# Tuning an antibody against the HECTD1 MIB/HERC2 domain

Target, the MIB/HERC2 domain of the human E3 ubiquitin-protein ligase HECTD1: VRSQVLKYMVPGARVIRGLDWKWRDQDGSPQGEGTVTGELHNGWIDVTWDAGGSNSYRMGAEGKFDLKLAPGY

Starting antibody Fv: VH: QVQLVQSGAEVKKPGSSVKVSCKASGGTFSYQPVSWVRQAPGQGLEYLGWIIPVNGRPKYNEKFKGRVTITADKSTSTAYMELSSLRSEDTAVYYCARDGFSSSESFGFAYWGQGTMVTVSS VL: DVVMTQSPLSLPVTLGQPASISCRSSQSLLNNNGYSNLYWFQQRPGQSPRRLIYKASDRDSGVPDRFSGSGSGTDFTLKISRVEAEDVGVYYCMQDMRGPYTFGQGTKLEIK

Computed backbone of the complex, before any changes:
């Protein structure tokens, strides 16, 4: 995934787990949507989940992409 | 700088509802969570829930499920918390709090409103 | 829910002496990026809470350097190297790793 896809990963963007997800149920049970709450930094981006809780996710770090844009975003 | 100004103190009877407002100025309103926290007299802090204004979808502490409603109005940069079916144990100062974007990253509860005293008595 | 346990709950301190407050979480607060989702707040008498520390150890702008946070995962400490009269108040730790967000019980710091 290239940086131009990442230009849509800005604060307010709606996200779901992506292909490289390894973070179990941090996104909720069942898995849910989150909102990007910070700018991409060193290949990491911050998300607050609708299910509650905040964490940081790889969007380029380690060559991995933990998130993708939510459907309809 | 970011400031949060809350509506004034309220005295309510049991069984009624209260709606507290939290007007934000400075910074961006739409993308940062607005959280609500209360503090009963002489007690600690208790989280009620939050909303990220851009998506309009609140999340609540399950303890208050069915009684709390959190909303945001982006056009006025104002968040609201409504608590229904009030009981005497809901007497507390209610705070709004908001994340900051200081220098590089978003982090929670950076800015706090002045608090709104809600007294529930017969 | 993540339980946050503070110790002590009451902390009388002589002016100019150090103070130390412990916070323990029932679950790890270690973020995927290696920092901890742990905050410290100060509430002076009659005032709203004020954030002092985020990421367990990062001091907010305008917070005096006599305040320091340390720890990772489940065990955290707030230290005041030399207590001043203005430090009187209640100190809370908080986590936002998992919902609902939860606070410690508070530690009341008083000058004796």
């Amino acid at each position: 995934v290239r940086s131009q896809v990442l230009k849509y990963m800005v604060p307010g963007a709606r996200v779901i787990r992506g292909l490289d997800w390894k973070w179990r149920d941090q996104d909720g049970s069942p898995q849910g949507e989150g909102t990007v709450t910070g700018e991409l930094h060193n290949g990491w981006i911050d998300v607050t989940w609708d299910a509650g809780g905040s964490n940081s996710y790889r969007m380029g770090a380690e060559g991995k992409f933990d998130l993708k844009l939510a459907p309809g975003y | 700088q970011v400031q949060l100004v809350q509506s004034g103190a309220e005295v309510k009877k049991p069984g009624s509802s209260v709606k507290v407002s939290c007007k934000a100025s400075g910074g961006t309103f739409s993308y940062q969570p607005v959280s609500w926290v209360r503090q009963a007299p002489g007690q600690g802090l208790e989280y009620l829930g939050w909303i990220i204004p851009v998506n309009g979808r609140p999340k609540y502490n399950e303890k208050f499920k069915g009684r709390v409603t959190i909303t945001a109005d982006k056009s006025t940069s104002t968040a609201y918390m409504e608590l229904s079916s009030l009981r005497s144990e809901d007497t507390a100062v209610y705070y709004c709090a908001r994340d900051g974007f200081s220098s590089s990253e978003s982090f929670g509860f950076a800015y706090w409103g002045q608090g709104t005293m809600v007294t529930v008595s017969s | 829910d993540v339980v946050m346990t503070q110790s002590p709950l009451s902390l009388p301190v002589t002016l100019g002496q150090p103070a130390s407050i412990s916070c323990r979480s029932s679950q790890s607060l270690l973020n995927n990026n290696g920092y901890s989702n742990l905050y410290w707040f100060q509430q002076r008498p009659g005032q709203s809470p004020r954030r002092l520390i985020y990421k367990a150890s990062d001091r907010d702008s305008g917070v005096p350097d006599r305040f320091s946070g340390s720890g990772s995962g489940t065990d955290f400490t707030l230290k005041i190297s030399r207590v001043e009269a203005e430090d009187v108040g209640v100190y809370y730790c908080m986590q936002d790793m998992r919902g609902p967000y939860t606070f410690g019980q508070g530690t009341k710091l008083e000058i004796k």

H: and L: mark the antibody's heavy and light chains, and unprefixed residues belong to the target. Numbering runs sequentially along each chain. All structures and outcomes here are computed predictions, untested by experiment.

The site consists of beta strands and adjoining loops. The heavy chain rests against Pro11, Gly12, Thr35, Thr48 and Asp50. The light chain meets Trp23, Gln26 and Trp44, and hydrogen-bonds along the strand carrying Ser54, Asn55 and Ser56.

## Trial 1: L:Arg98Asn + L:Gly99Leu

Both original residues sit in CDR-L3, where L:Arg98 grazes Asp25 and Gly53, and L:Gly99 grazes Gly52 and Gly53. The variant is predicted to bind far more weakly than the starting design and is dropped.

No reliable pose emerges. Leucine may crowd a spot that suits glycine, but either mutation could be responsible.

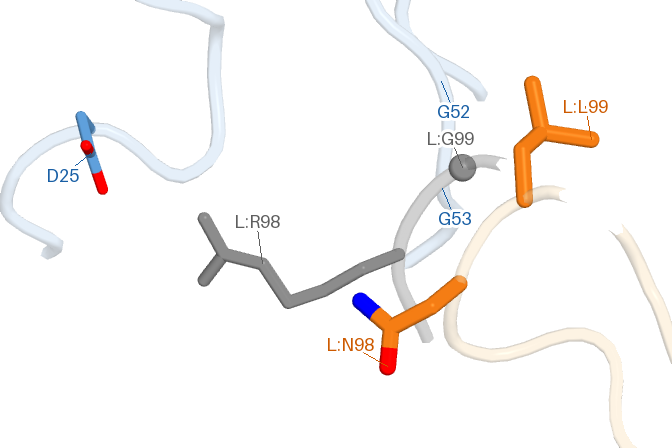
L:Arg98Asn + L:Gly99Leu near Asp25, Gly52 and Gly53, with old side chains gray, new ones orange and target residues blue. Each close-up shows one of several predicted models, with close polar atoms joined by dashes; the text counts only contacts that most of the models share.

## Trial 2: H:Pro33Arg + L:Asn33Arg

H:Pro33 in CDR-H1 brushes Thr37, while L:Asn33 in CDR-L1 packs against Trp44 and hydrogen-bonds to it. Predicted binding improves greatly, and both mutations are kept.

H:Arg33 hydrogen-bonds to Ser54. L:Arg33 reaches the His41 backbone and lies against Trp44 and Ser56, while L:Tyr101 picks up Gly52. Arginine's length probably brings new hydrogen-bond partners within reach, though neither mutation can be credited alone.

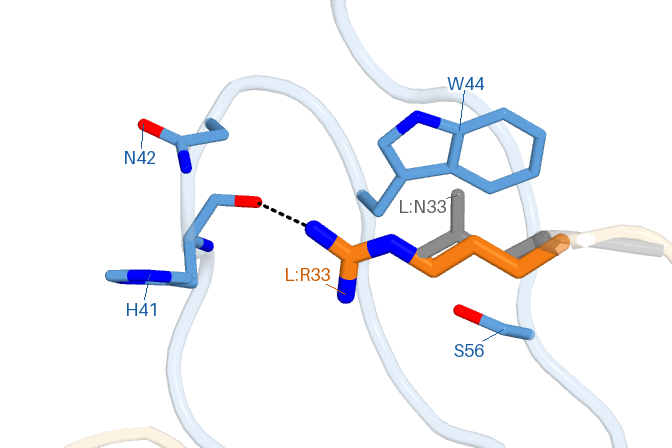
L:Asn33Arg beside His41, Asn42, Trp44 and Ser56.

## Trial 3: H:Ser104His

H:Ser104 in CDR-H3 makes only glancing contact with Glu39. The computed verdict is roughly unchanged binding, so serine stays.

Histidine packs against Glu39 and His41, bonds to His41 and pairs backbones with Glu39. The cost of stripping water from these polar groups may cancel the gain.

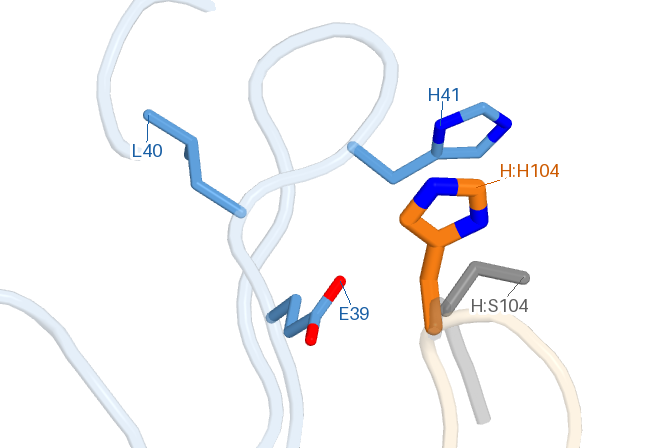
H:Ser104His with Glu39, Leu40 and His41.

## Trial 4: L:Asn37Tyr + L:Met97Phe + L:Arg98Ser

L:Asn37 in CDR-L1 bonds to the Ser54 backbone. In CDR-L3, L:Met97 skims Gly53 through Asn55, and L:Arg98 sits near the similarly charged Arg24. The modelled complex is about equally stable, and the mutations are not kept.

The pose shifts. L:Tyr37 lies against Asn55 and bonds to the Ser56 backbone, L:Phe97 pairs backbones with Ser54, and L:Ser98 removes the charge pairing. Heavy-chain packing rearranges, perhaps offsetting any benefit.

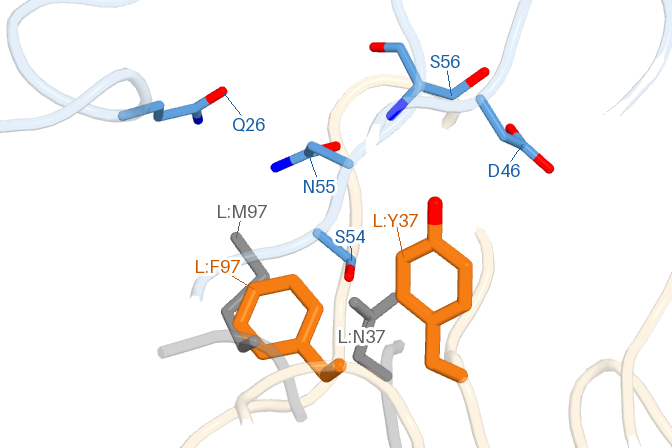
L:Asn37Tyr + L:Met97Phe near Asp46, Ser54, Asn55 and Ser56.

## Trial 5: H:Phe101Thr + L:Asn37Tyr + L:Arg98Ser

H:Phe101 in CDR-H3 covers Pro11, Thr37 and Gly38, while L:Asn37 again starts beside Ser54 and L:Arg98 near Arg24. The interface is predicted to be more stable, making this the best design so far.

H:Thr101 has no persistent contact, but L:Tyr37 packs against Ser54 and Asn55 and bonds to the Asn55 and Ser56 backbones. As the pose shifts, H:Ile52 gains Pro11. Trial 4 shares both light-chain mutations, so the difference lies in shrinking H:Phe101, retaining L:Met97, or both. Less bulk may let the antibody settle better.

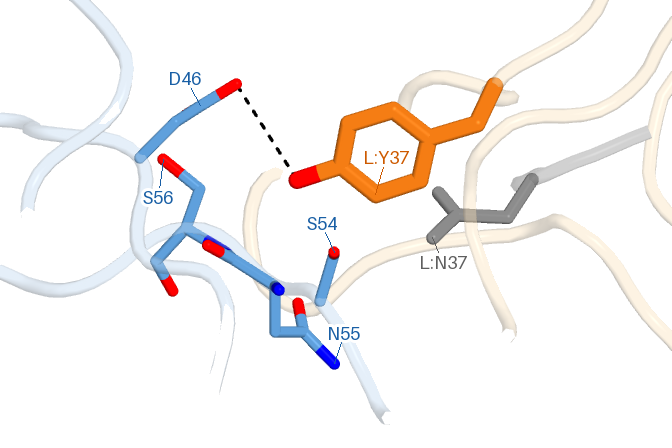
L:Asn37Tyr with Asp46, Ser54, Asn55 and Ser56.

## Trial 6: H:Ile52Ser

H:Ile52 in CDR-H2 nestles against Pro11, Gly12 and Thr37. The prediction for this variant is an impaired binder, so isoleucine stays.

Serine only brushes Thr35, and H:Asn55 loses its bond to Gly12. A small polar side chain probably cannot replace isoleucine's nonpolar packing.

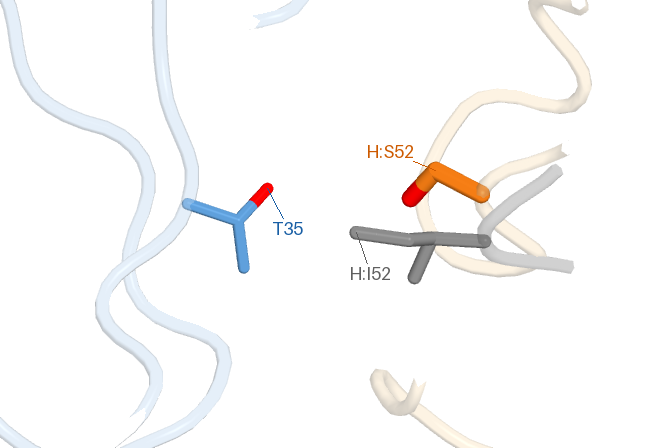
H:Ile52Ser near Thr35, with the old binder overlaid on the new pose.

## Trial 7: H:Phe109Ile + L:Met97Phe + L:Ser98Arg

H:Phe109 in CDR-H3 has no lasting target contact, L:Met97 now pairs backbones with Ser54, and L:Ser98 grazes Gly52. This variant is expected to bind far more weakly than the best design so far and is discarded.

H:Ile109 stays off the target, L:Phe97 keeps the backbone bond, and L:Arg98 skims Asp25, Gly52 and Gly53. The pose shifts, separating H:Trp50 from Thr37 and H:Ile52 from Pro11. These contacts do not readily explain so large a loss; packing within the antibody may be disturbed.

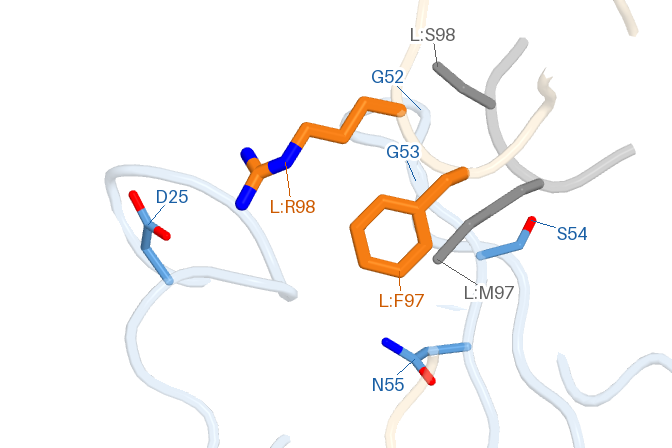
L:Met97Phe + L:Ser98Arg near Asp25 and Gly52 through Asn55.

## Trial 8: L:Asn32Leu

L:Asn32 in CDR-L1 rests against Trp23 and hydrogen-bonds to Gln26, Asn55 and the Ser56 backbone. Predicted binding worsens sharply, and asparagine is retained.

The variant cannot be placed with confidence. Leucine is similar in size but lacks the amide, suggesting that the side-chain hydrogen bonds matter here.

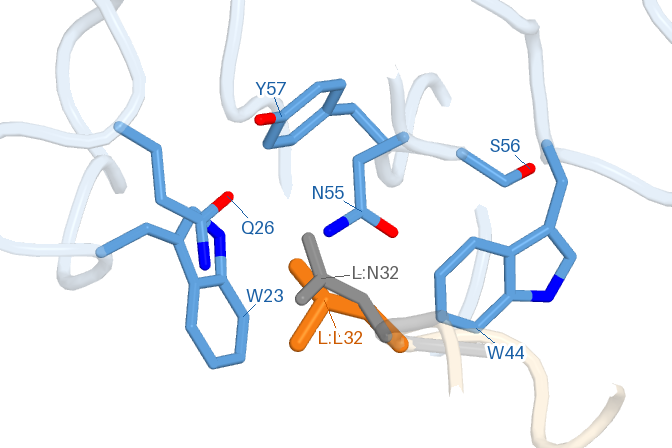
L:Asn32Leu among Trp23, Gln26, Asn55 and Ser56.

## Trial 9: H:Tyr31His

H:Tyr31 in CDR-H1 now leans against Val10. The computed verdict is slightly improved binding, and histidine is carried forward.

H:His31 hydrogen-bonds to the Pro11 backbone. A smaller polar ring may suit this loop a little better.

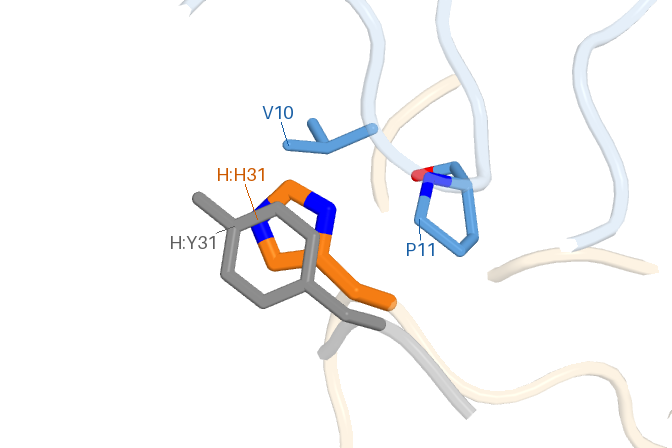
H:Tyr31His beside Val10 and Pro11.

## Trial 10: H:His31Asn + H:Ile52Phe + L:Arg33Asp

H:His31 bonds to Pro11, H:Ile52 covers Pro11, Gly12 and Thr37, and L:Arg33 engages His41 and Trp44. The modelled complex is far less stable, so all three mutations are dropped.

There is no dependable pose to inspect. Phenylalanine may be too bulky, and aspartate lacks arginine's reach and hydrogen-bond donors, but the three effects cannot be separated.

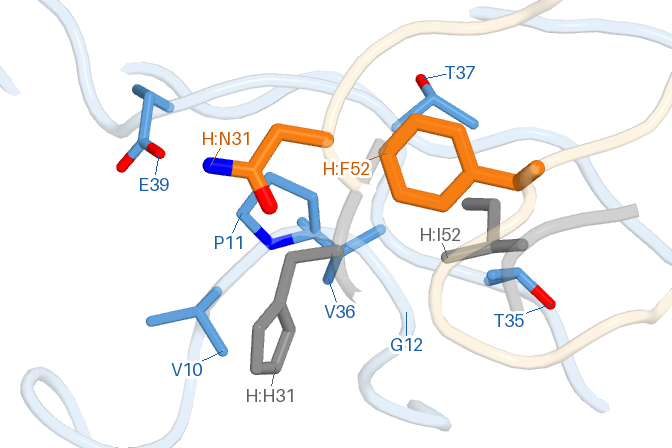
H:His31Asn + H:Ile52Phe near Val10, Pro11, Gly12 and Thr37.

## Trial 11: H:Asp99Ile

H:Asp99 in CDR-H3 only just reaches Thr37. The interface is predicted to be less stable, and aspartate stays.

Isoleucine touches Thr37 just as lightly, yet H:Ile52 loses its packing with Thr37, as does L:Tyr37 with Ser54. Aspartate may help indirectly by supporting loop shape.

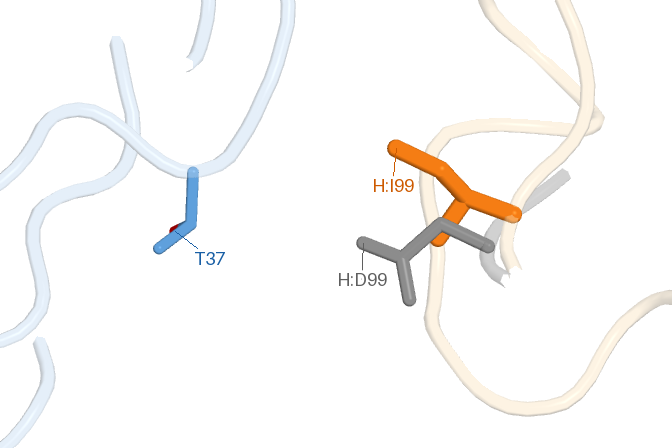
H:Asp99Ile beside Thr37.

## Trial 12: H:Lys59Asn + L:Asn32Leu + L:Gly99Ala

H:Lys59 in CDR-H2 bonds to the Asp50 backbone, L:Asn32 holds Gln26, Asn55 and Ser56, and L:Gly99 pairs backbones with Gly52. The prediction is a severely impaired binder, which is set aside.

No trustworthy pose results. L:Asn32Leu had a similar effect alone in trial 8 and could suffice here, leaving the other two mutations unresolved.

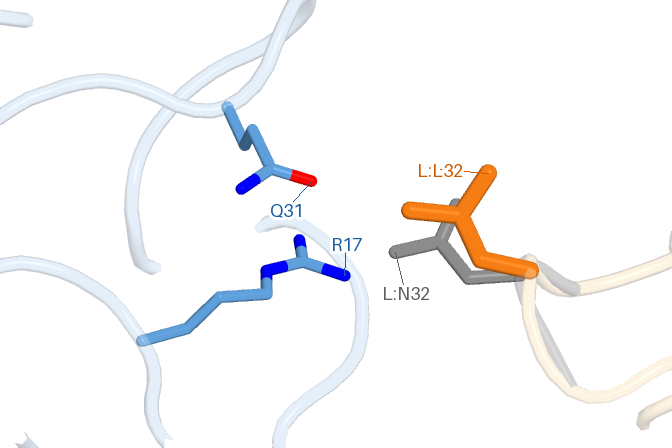
L:Asn32Leu with Arg17 and Gln31, the old binder overlaid on the new pose.

## Trial 13: H:Phe107Lys + L:Asn32Ile

H:Phe107 in CDR-H3 grazes Asp46, and L:Asn32 has the same hydrogen-bond network as before. The variant is predicted to bind more weakly than the best design so far and is not kept.

H:Lys107 forms a salt bridge with Asp46. L:Ile32 packs among Trp23, Trp44, Asn55 and Tyr57, but its only hydrogen bond runs from its backbone to Asn55. L:Arg33 also loses its bonds to His41. The missing hydrogen bonds probably outweigh the gains, although neither mutation is isolated.

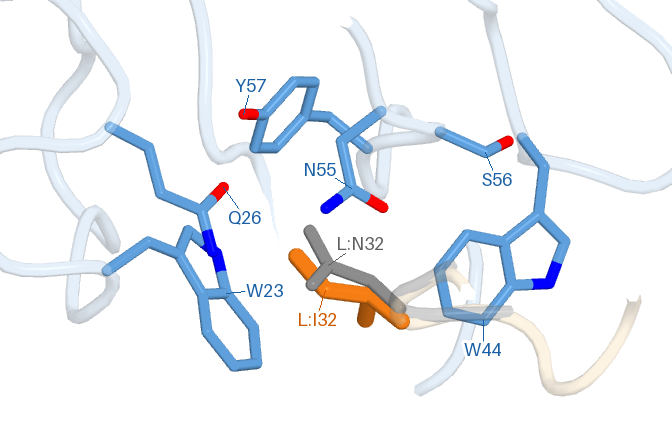
L:Asn32Ile among Trp23, Gln26, Trp44, Asn55 and Tyr57.

## Trial 14: H:Asn55Tyr

H:Asn55 in CDR-H2 sits against Gly12 and bonds to its backbone. Predicted binding worsens, so asparagine remains.

Tyrosine packs against Gly12 and Arg14 and bonds to Arg14 instead, while H:Ile52 loses Pro11 and H:Arg57 loses its packing with Arg14. The larger ring may displace its neighbours.

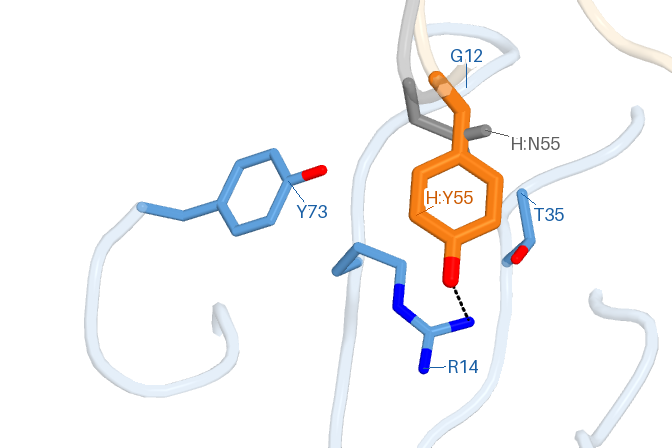
H:Asn55Tyr near Gly12, Arg14, Thr35 and Tyr73.

## The final design

The overall best comes from trial 9 and is predicted to bind far better than the start, with a confidently modelled interface. It carries H:Tyr31His + H:Pro33Arg + H:Phe101Thr + L:Asn33Arg + L:Asn37Tyr + L:Arg98Ser.

Final sequence: VH: QVQLVQSGAEVKKPGSSVKVSCKASGGTFSHQRVSWVRQAPGQGLEYLGWIIPVNGRPKYNEKFKGRVTITADKSTSTAYMELSSLRSEDTAVYYCARDGTSSSESFGFAYWGQGTMVTVSS VL: DVVMTQSPLSLPVTLGQPASISCRSSQSLLNNRGYSYLYWFQQRPGQSPRRLIYKASDRDSGVPDRFSGSGSGTDFTLKISRVEAEDVGVYYCMQDMSGPYTFGQGTKLEIK

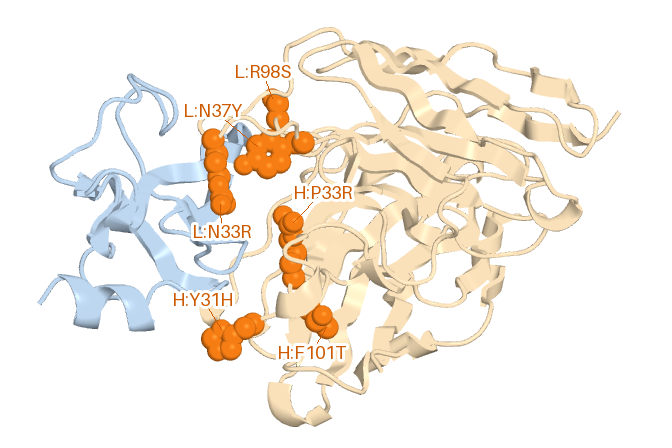
The final complex, with the target pale blue, the binder pale orange and side chains that differ from the start as orange spheres.

## What this target wants

The predictions favor a light chain that hydrogen-bonds along the strand from Gly52 to Ser56. L:Asp96, L:Met97 and L:Gly99 do this through their backbones, and L:Asn32 supplies a small amide. A long hydrogen-bond donor at L:33, tyrosine at L:37, serine at L:98, arginine at H:33 and threonine at H:101 are also favored, though only tested in combinations.

Around Pro11 and Gly12, the predictions favor a branched nonpolar side chain at H:52, a compact polar one at H:55 and, slightly, histidine at H:31. They argue against hydrophobic replacements at L:32 or H:99, shrinking H:Ile52, enlarging H:Asn55 and, less certainly, adding a side chain at L:Gly99. Extra contacts alone do not ensure better predicted binding, especially when they cost existing hydrogen bonds.